The target is a YraN family protein from Slackia, possibly a single domain of it: MCNNSLFEKAVKASARFLERRGYEVAEQNWSPEGSDESVPLIAYDDDTLVFIDVKVRNGAEGFAPEAETDREAMEVLAAKYLAETDVDPDFRVRFDIISMMVIAESRALLRHHINAFSEAA

The starting binder is a 124-residue nanobody: QVQLVESGGGLVQAGGSLKVSCAASGRRIGIYIVAWFRQAPGKEREFVSGIRIGGGTEYADSVKGRFTISRDNTKNTVSLQMDSLKPEDTAVYYCAAIANALPTLSLPEDYKYWGQGTQVTVSS

Predicted complex (target, then binder):
Amino acid sequence: MCNNSLFEKAVKASARFLERRGYEVAEQNWSPEGSDESVPLIAYDDDTLVFIDVKVRNGAEGFAPEAETDREAMEVLAAKYLAETDVDPDFRVRFDIISMMVIAESRALLRHHINAFSEAA
Amino acid sequence: QVQLVESGGGLVQAGGSLKVSCAASGRRIGIYIVAWFRQAPGKEREFVSGIRIGGGTEYADSVKGRFTISRDNTKNTVSLQMDSLKPEDTAVYYCAAIANALPTLSLPEDYKYWGQGTQVTVSS
């Protein structure tokens, strides 16, 4: 099986997308020590520390629904990151989802769902 | 992208003091681990001091008690106050930055952004 998975390419592409939008990418595929769970991207949007799930599908399948993100798992991973790192406690925390749809070998459509874990949810 | 520019280097007599500063533009300095490295002619870059996002500091053994690293988020700078300078402190001083968490600050290959350096010369 290929080690260059569609997911790994999607994470790298999403990181570049965020950097072009002014984010500072801090981590790609971060995992707590000893865990097999990971956060696809962690980045700063000015004063906000953002935890970002990445979903990718082939174009025939359409964009992945937001419901596929395990919100509780992401929040637990975020709490572990904050506990393991020396992040300024005054930074706000936000959760985003990036959904990508691959439509050709070098072409993908991307939706960035800012603040996908809003308080109202 | 963050841009880093060092300043404050110069010539000073042994036993004297000097302050070098690293100014950031394009991003807030407070989202980075920032470290000072130095390189003397014919030697490899060596770690001097670093400051973590939350303010924790590390120092190389050779500079502990003489050098103090600090951050000023208002001026968007990290500074290194160097006291009791010795001729062996003569080097080009570089600031470096990275947004990732690091277990130790001392490895230059861990840093993504680098300044151009400022020369510090300590005469005997």
């Amino acid at each position: 099986m290929c080690n260059n998975s569609l997911f790994e390419k999607a994470v790298k592409a999403s990181a570049r997308f965020l950097e072009r939008r002014g984010y500072e990418v801090a981590e790609q595929n971060w995992s707590p020590e000893g865990s097999d769970e990971s956060v696809p991207l962690i980045a700063y949007d000015d004063d906000t520390l953002v935890f970002i799930d990445v979903k990718v599908r082939n174009g025939a399948e359409g964009f992945a629904p937001e419901a596929e993100t395990d919100r509780e798992a992401m929040e637990v991973l975020a709490a572990k990151y904050l506990a393991e790192t020396d992040v300024d406690p005054d930074f706000r925390v936000r959760f985003d989802i990036i959904s990508m749809m691959v439509i050709a070998e070098s072409r993908a459509l991307l939706r960035h769902h800012i603040n996908a874990f809003s308080e109202a949810a | 992208q963050v841009q880093l520019v060092e300043s404050g280097g110069g010539l000073v007599q042994a036993g004297g003091s000097l302050k070098v500063s690293c100014a950031a533009s394009g991003r807030r300095i407070g989202i980075y681990i920032v470290a000072w490295f130095r390189q003397a002619p014919g030697k490899e870059r060596e770690f001097v001091s670093g400051i973590r996002i939350g303010g924790g500091t590390e120092y190389a053994d050779s500079v502990k008690g003489r050098f103090t690293i600090s951050r000023d988020n208002t001026k968007n700078t990290v500074s290194l106050q160097m006291d009791s300078l010795k001729p062996e402190d003569t080097a080009v001083y570089y600031c470096a930055a990275i947004a990732n968490a690091l277990p130790t600050l001392s490895l230059p290959e861990d840093y993504k952004y680098w300044g151009q350096g400022t020369q510090v010369t300590v005469s005997s």

The site is an acidic surface of strands and loops, flanked by helices. The target's Glu24 meets the binder's Arg27, Ile31 and Tyr32 from CDR1, along with Ala99 and Tyr113 from CDR3. Elsewhere, CDR1 reaches the target's Asp47, Tyr44 and Phe91, CDR2 its Asp86, and CDR3 its Glu19, Ala26 and Glu27. Numbering runs sequentially along each chain, without an antibody scheme. All structures here are models, and the outcomes are predicted from them rather than measured.

The first variant has glutamate in place of Arg52 and serine in place of Ala99, and is predicted to be deleterious. It yields no reliable pose. Arg52 has no steady contact to lose, but the charge reversal may be unwelcome near an acidic surface, and serine adds polarity where Ala99 rests against the target's Glu24 and Ala26.

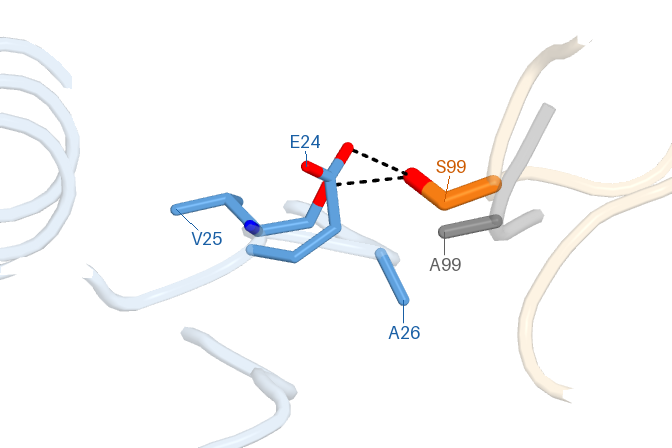
Serine in place of Ala99 beside Glu24, Val25 and Ala26, with the old side chain gray, the new one orange and the target blue. Dashes in these pictures mark polar contacts in a single prediction; a bond that most other predictions lack is treated as absent in the text.

Phenylalanine in place of Arg27 is inferior by the score, and the binder cannot be placed with confidence. The arginine forms a salt bridge with the target's Glu24 and a hydrogen bond to its Tyr23 backbone, and a phenyl ring can supply neither.

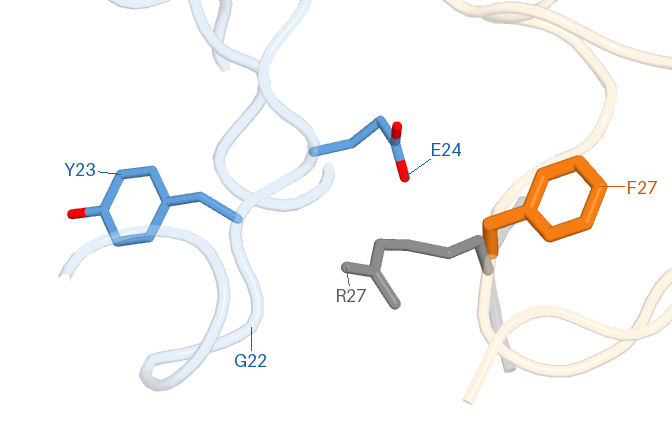
Phenylalanine in place of Arg27, overlaid on the earlier pose, near the target's Gly22, Tyr23 and Glu24.

Glycine in place of Arg27, with tyrosine in place of Asn100, is predicted to destabilize the complex. The docking is uncertain. Glycine removes the same positive charge, while tyrosine replaces an amide that hydrogen-bonds to the target's Glu27 and Ala26 backbone, so either could be responsible.

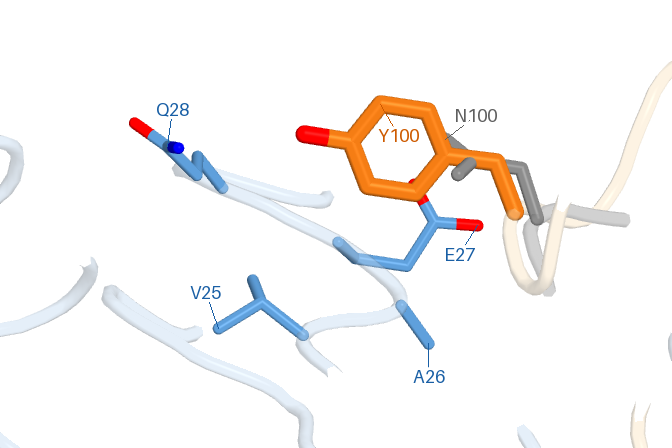
Tyrosine in place of Asn100, with the target's Val25 through Gln28.

Glutamate in place of Gly54 and phenylalanine in place of Tyr113 together score as inferior, with no dependable pose. Gly54 pairs backbone to backbone with the target's Asp86, an awkward neighbor for another carboxylate, and phenylalanine lacks the hydroxyl that Tyr113 offers to the target's Glu24.

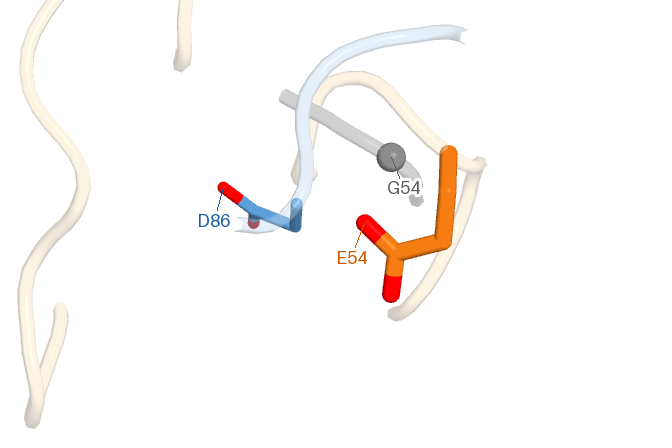
Glutamate in place of Gly54, next to the target's Asp86.

Lysine in place of Arg27 is predicted to be beneficial, and this variant becomes the incumbent. The salt bridge to the target's Glu24 survives, although the packing against it and the bond to the Tyr23 backbone go. The charge looks like the useful feature, but the contacts do not explain why lysine does better.

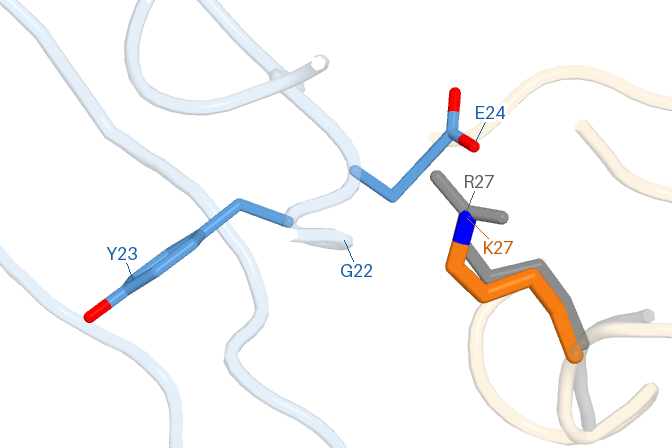
Lysine in place of Arg27, facing the target's Gly22, Tyr23 and Glu24.

Arginine in place of both Lys27 and Asn100 is predicted to be about neutral, so the incumbent stays. Arg27 bridges to the target's Glu24 and bonds to its Gly22 backbone, while Arg100 gives up the asparagine's hydrogen bonds and simply leans on the target's Glu27. Since lysine alone outscores arginine at 27, Arg100 may be making up the difference.

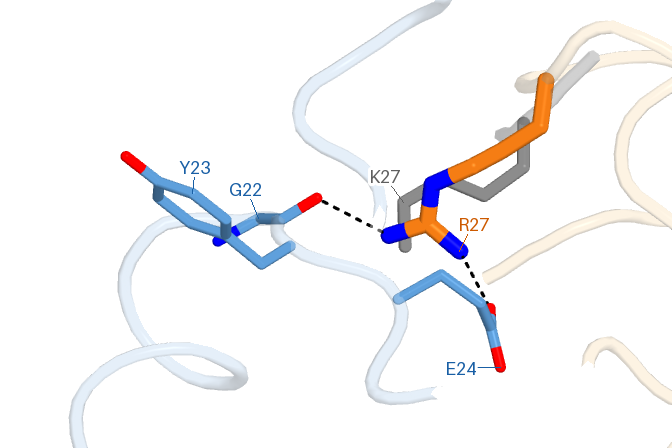
Arginine in place of Lys27, with the target's Gly22, Tyr23 and Glu24.

With isoleucine in place of Tyr113, the design is far inferior by the score and has no trustworthy pose. This mutation stands alone, so the tyrosine evidently matters, probably because it both packs against the target's Glu24 and hydrogen-bonds to it.

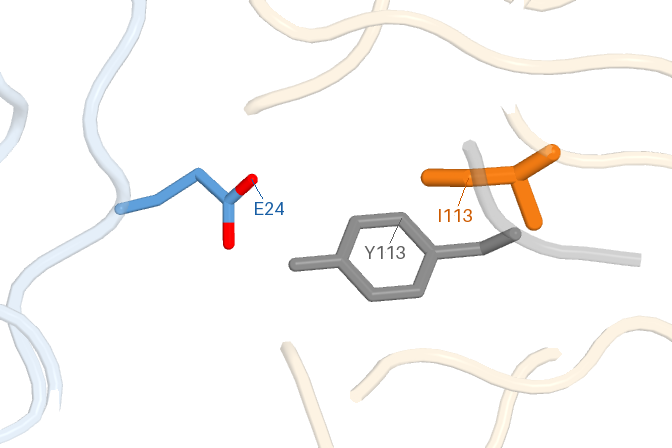
Isoleucine in place of Tyr113, beside the target's Glu24.

Leucine in place of Ile53, combined with glutamate in place of Gly54, is predicted to be strongly deleterious. No clear binding mode emerges. Ile53 only grazes the target's Tyr44 and Asp86 to Asp88 loop, so suspicion falls on the added acid near Asp86, though it is not tested alone.

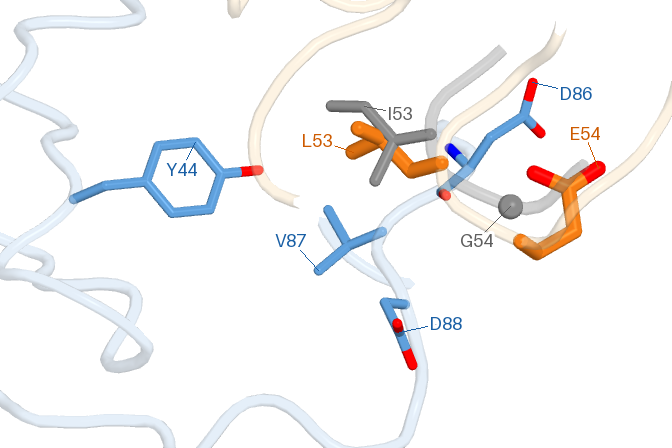
Leucine in place of Ile53 and glutamate in place of Gly54, near the target's Tyr44, Asp86, Val87 and Asp88.

Arginine in place of Ile53 and histidine in place of Ala101 are predicted to stabilize the complex greatly, and both pass into the incumbent. Position 53 goes from a glancing touch to a salt bridge with the target's Asp86, a hydrogen bond to Tyr81 and packing on Val87. His101 keeps the alanine's backbone bond to the target's Glu27 and its contact with Thr85. The binder's Arg28 and Arg52 also gain packing on target aspartates, while Asn100 loses its bond to the Ala26 backbone. The contacts point toward Arg53, but the two mutations cannot be separated.

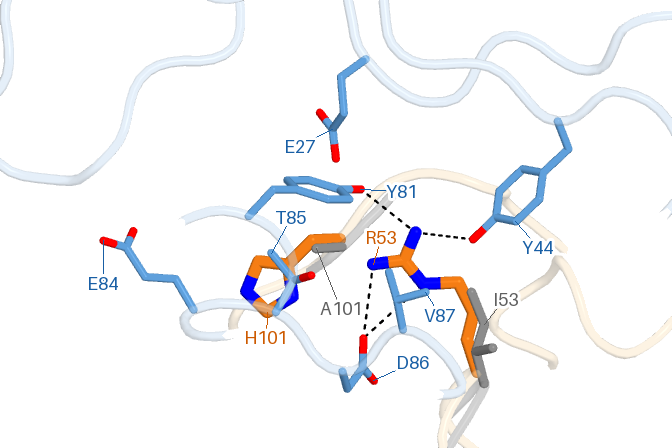
Arginine in place of Ile53 and histidine in place of Ala101, among target residues including Glu27, Tyr81, Thr85, Asp86 and Val87.

Methionine in place of Tyr32, paired with tyrosine in place of Ala99, scores as far inferior and leaves the pose unresolved. Methionine cannot reproduce the tyrosine's hydrogen bond to the target's Glu24, and a ring at 99 may crowd the strand carrying Glu24 and Ala26.

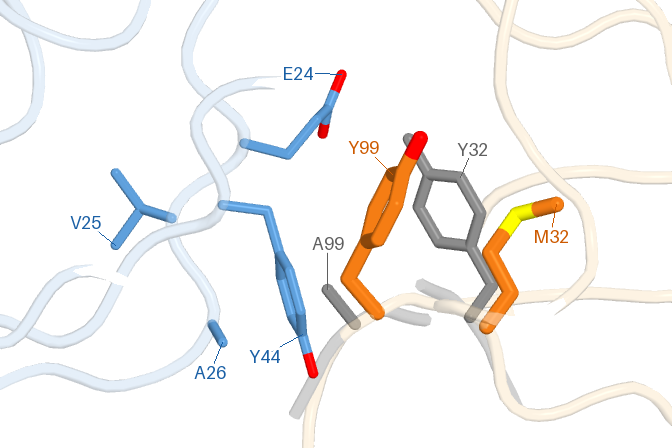
Methionine in place of Tyr32 and tyrosine in place of Ala99, against the target's Glu24, Val25, Ala26 and Tyr44.

Lysine in place of Arg53 is superior by the score and is carried forward. It still packs on the target's Val87, but trades the Asp86 salt bridge and Tyr81 hydrogen bond for a backbone pairing with Asp86. The binder's Gly56 backbone now bonds to Asp86 too, and Asn100 regains its Ala26 bond. That salt bridge is therefore dispensable, and lysine may let CDR2 settle better while staying positive.

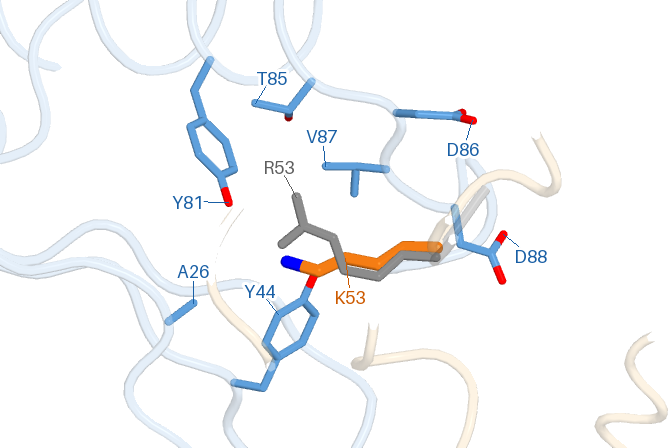
Lysine in place of Arg53, with target residues including Tyr44, Tyr81, Asp86 and Val87.

Asparagine in place of Gly30, with glutamine in place of Asn100, is predicted to be beneficial and gives a new incumbent. Where glycine hardly reaches the target's Phe91, Asn30 packs against it and hydrogen-bonds to Asp88, which also gains a salt bridge from the binder's framework Arg71. Gln100 loses the bond to the target's Ala26 and only brushes the strand. The gain plausibly comes from around Asp88, though neither mutation is isolated.

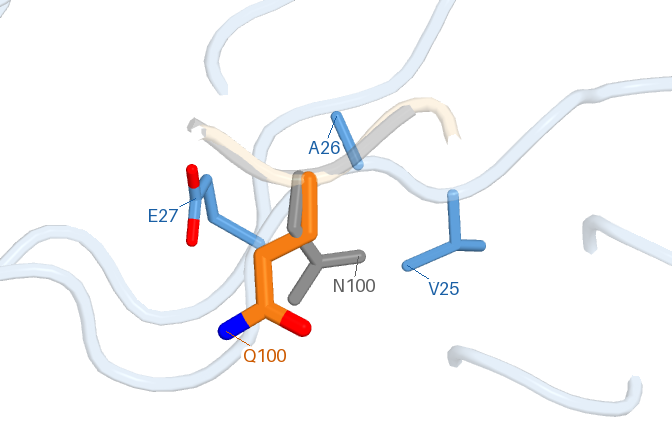
Glutamine in place of Asn100, alongside the target's Val25, Ala26 and Glu27.

Tyrosine in place of Gly54 and asparagine in place of His101 are predicted to destabilize the complex severely. Tyr54 lies against the target's Thr85 and Asp86 but forfeits the glycine's backbone bonds to Asp86. Asn101 still bonds to the target's Glu27, yet loses the Thr85 contact. CDR1 also loses contacts with the target's Glu24 and Asp46, suggesting that the whole binder shifts.

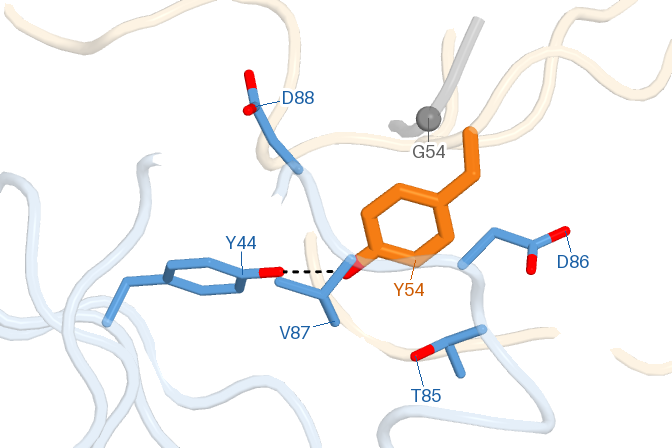
Tyrosine in place of Gly54, by the target's Tyr44 and Thr85 through Asp88.

A variant with valine in place of Ile31 and tyrosine in place of Gly55 is far inferior by the score. Isoleucine spans the target's Glu24, Tyr44 and Phe91, whereas the shorter valine reaches only Phe91. Tyr55 finds no lasting partner, and the binder's Lys27 and Arg28 each lose packing. A loosened hydrophobic contact is a reasonable explanation, although losing the glycine could also distort CDR2.

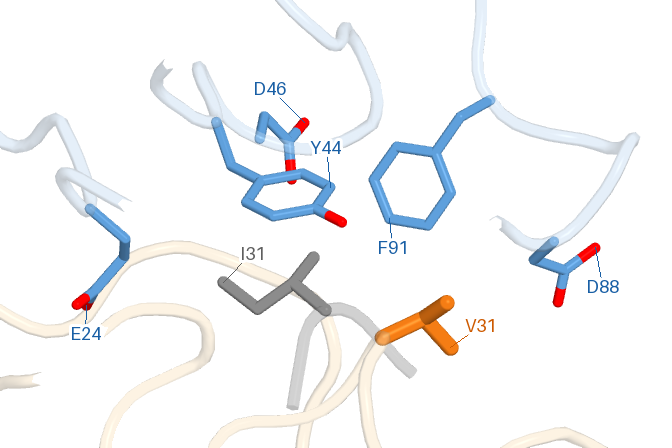
Valine in place of Ile31, with target residues including Glu24, Tyr44 and Phe91.

Histidine in place of Arg28, together with asparagine in place of His101, is predicted to be highly deleterious. His28 stays against the target's Asp46 and Asp47, but the Asp46 salt bridge becomes a hydrogen bond and the Phe91 contact disappears. Asn101 bonds to the target's Glu27 and Tyr81 while leaving Thr85. Even with another bond from the binder's Asn73 to Asp88, the new polar contacts apparently cannot replace the lost charge and packing.

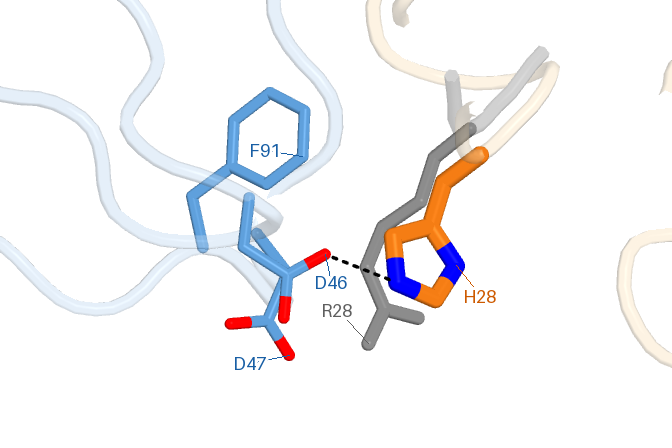
Histidine in place of Arg28, near the target's Asp46, Asp47 and Phe91.

Proline in place of Gly54 and arginine in place of His101 score as much inferior to the incumbent. Proline has no amide hydrogen to donate, and the backbone bonds to the target's Asp86 give way to simple packing. Arg101 gains a salt bridge with the target's Glu27 but loses the backbone bond and the Thr85 contact, while the binder's Arg28 switches from Asp46 to Asp47. The extra ion pair seems poor compensation for the backbone bonds.

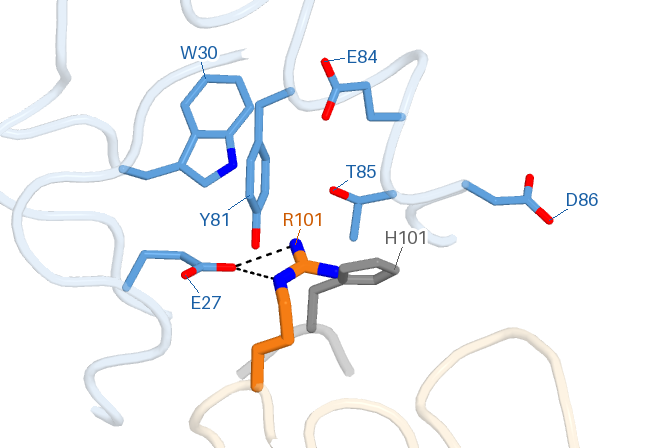
Arginine in place of His101, with target residues including Glu27, Tyr81 and Thr85.

Arginine in place of Lys27, with leucine in place of Ala99, is predicted to be markedly destabilizing. Arg27 adds a salt bridge to the target's Glu24, which the lysine now only packs against, and Leu99 exchanges the Ala26 contact for Tyr44. However, the binder loses Tyr32's packing on Glu24, His101's backbone bond to Glu27 and Lys112's salt bridge to Glu19. The bulkier leucine may be prying CDR3 away, though the arginine could contribute.

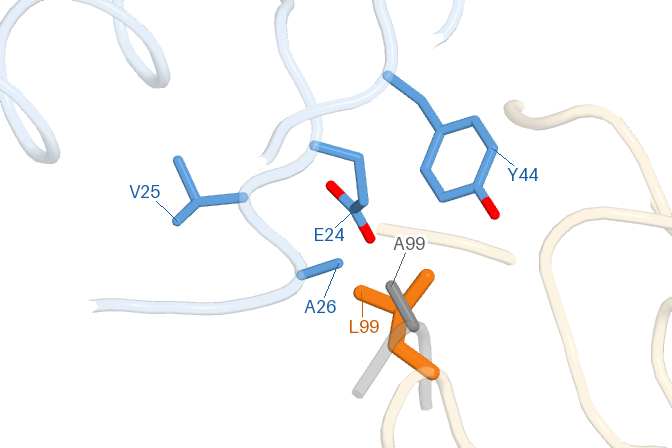
Leucine in place of Ala99, against the target's Glu24, Val25, Ala26 and Tyr44.

The best design overall carries Lys27, Asn30, Lys53, Gln100 and His101, has a confidently modeled interface, and is far superior to the start by the score: QVQLVESGGGLVQAGGSLKVSCAASGKRINIYIVAWFRQAPGKEREFVSGIRKGGGTEYADSVKGRFTISRDNTKNTVSLQMDSLKPEDTAVYYCAAIAQHLPTLSLPEDYKYWGQGTQVTVSS

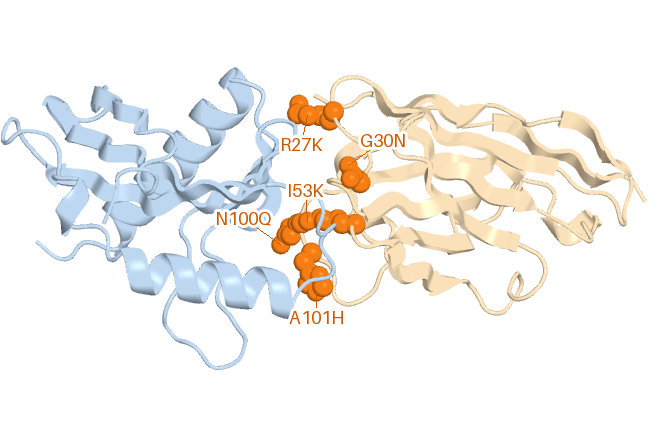
The final complex, with the target pale blue, the binder pale orange and the side chains that differ from the start as orange spheres.

Against this target, the predictions favor a binder that meets the acidic surface with positive charge and well-placed hydrogen bonds. The target's Glu24 is best surrounded by Tyr113, Tyr32 and a basic residue at 27, and lysine beats arginine in direct comparisons at both 27 and 53. The favored CDR1 has Arg28 reaching the target's Asp46, Ile31 covering Tyr44 and Phe91, and Asn30 joining framework Arg71 at Asp88. In CDR2, Gly54 and Gly56 hold the target's Asp86 through their backbones. In CDR3, the models favor a small alanine at 99, histidine at 101 against the target's Glu27 and Thr85, and Lys112 paired with Glu19, while position 100 is more forgiving.

The predictions argue against acids in CDR2, replacing Gly54, bulk at 99, shortening Ile31, and losing either tyrosine or the charge at 27 or 28. Apart from those on positions 27 and 113, these warnings rest on paired mutations and are less certain. An added salt bridge does not by itself improve predicted binding, particularly when backbone bonds or packing are lost along the way.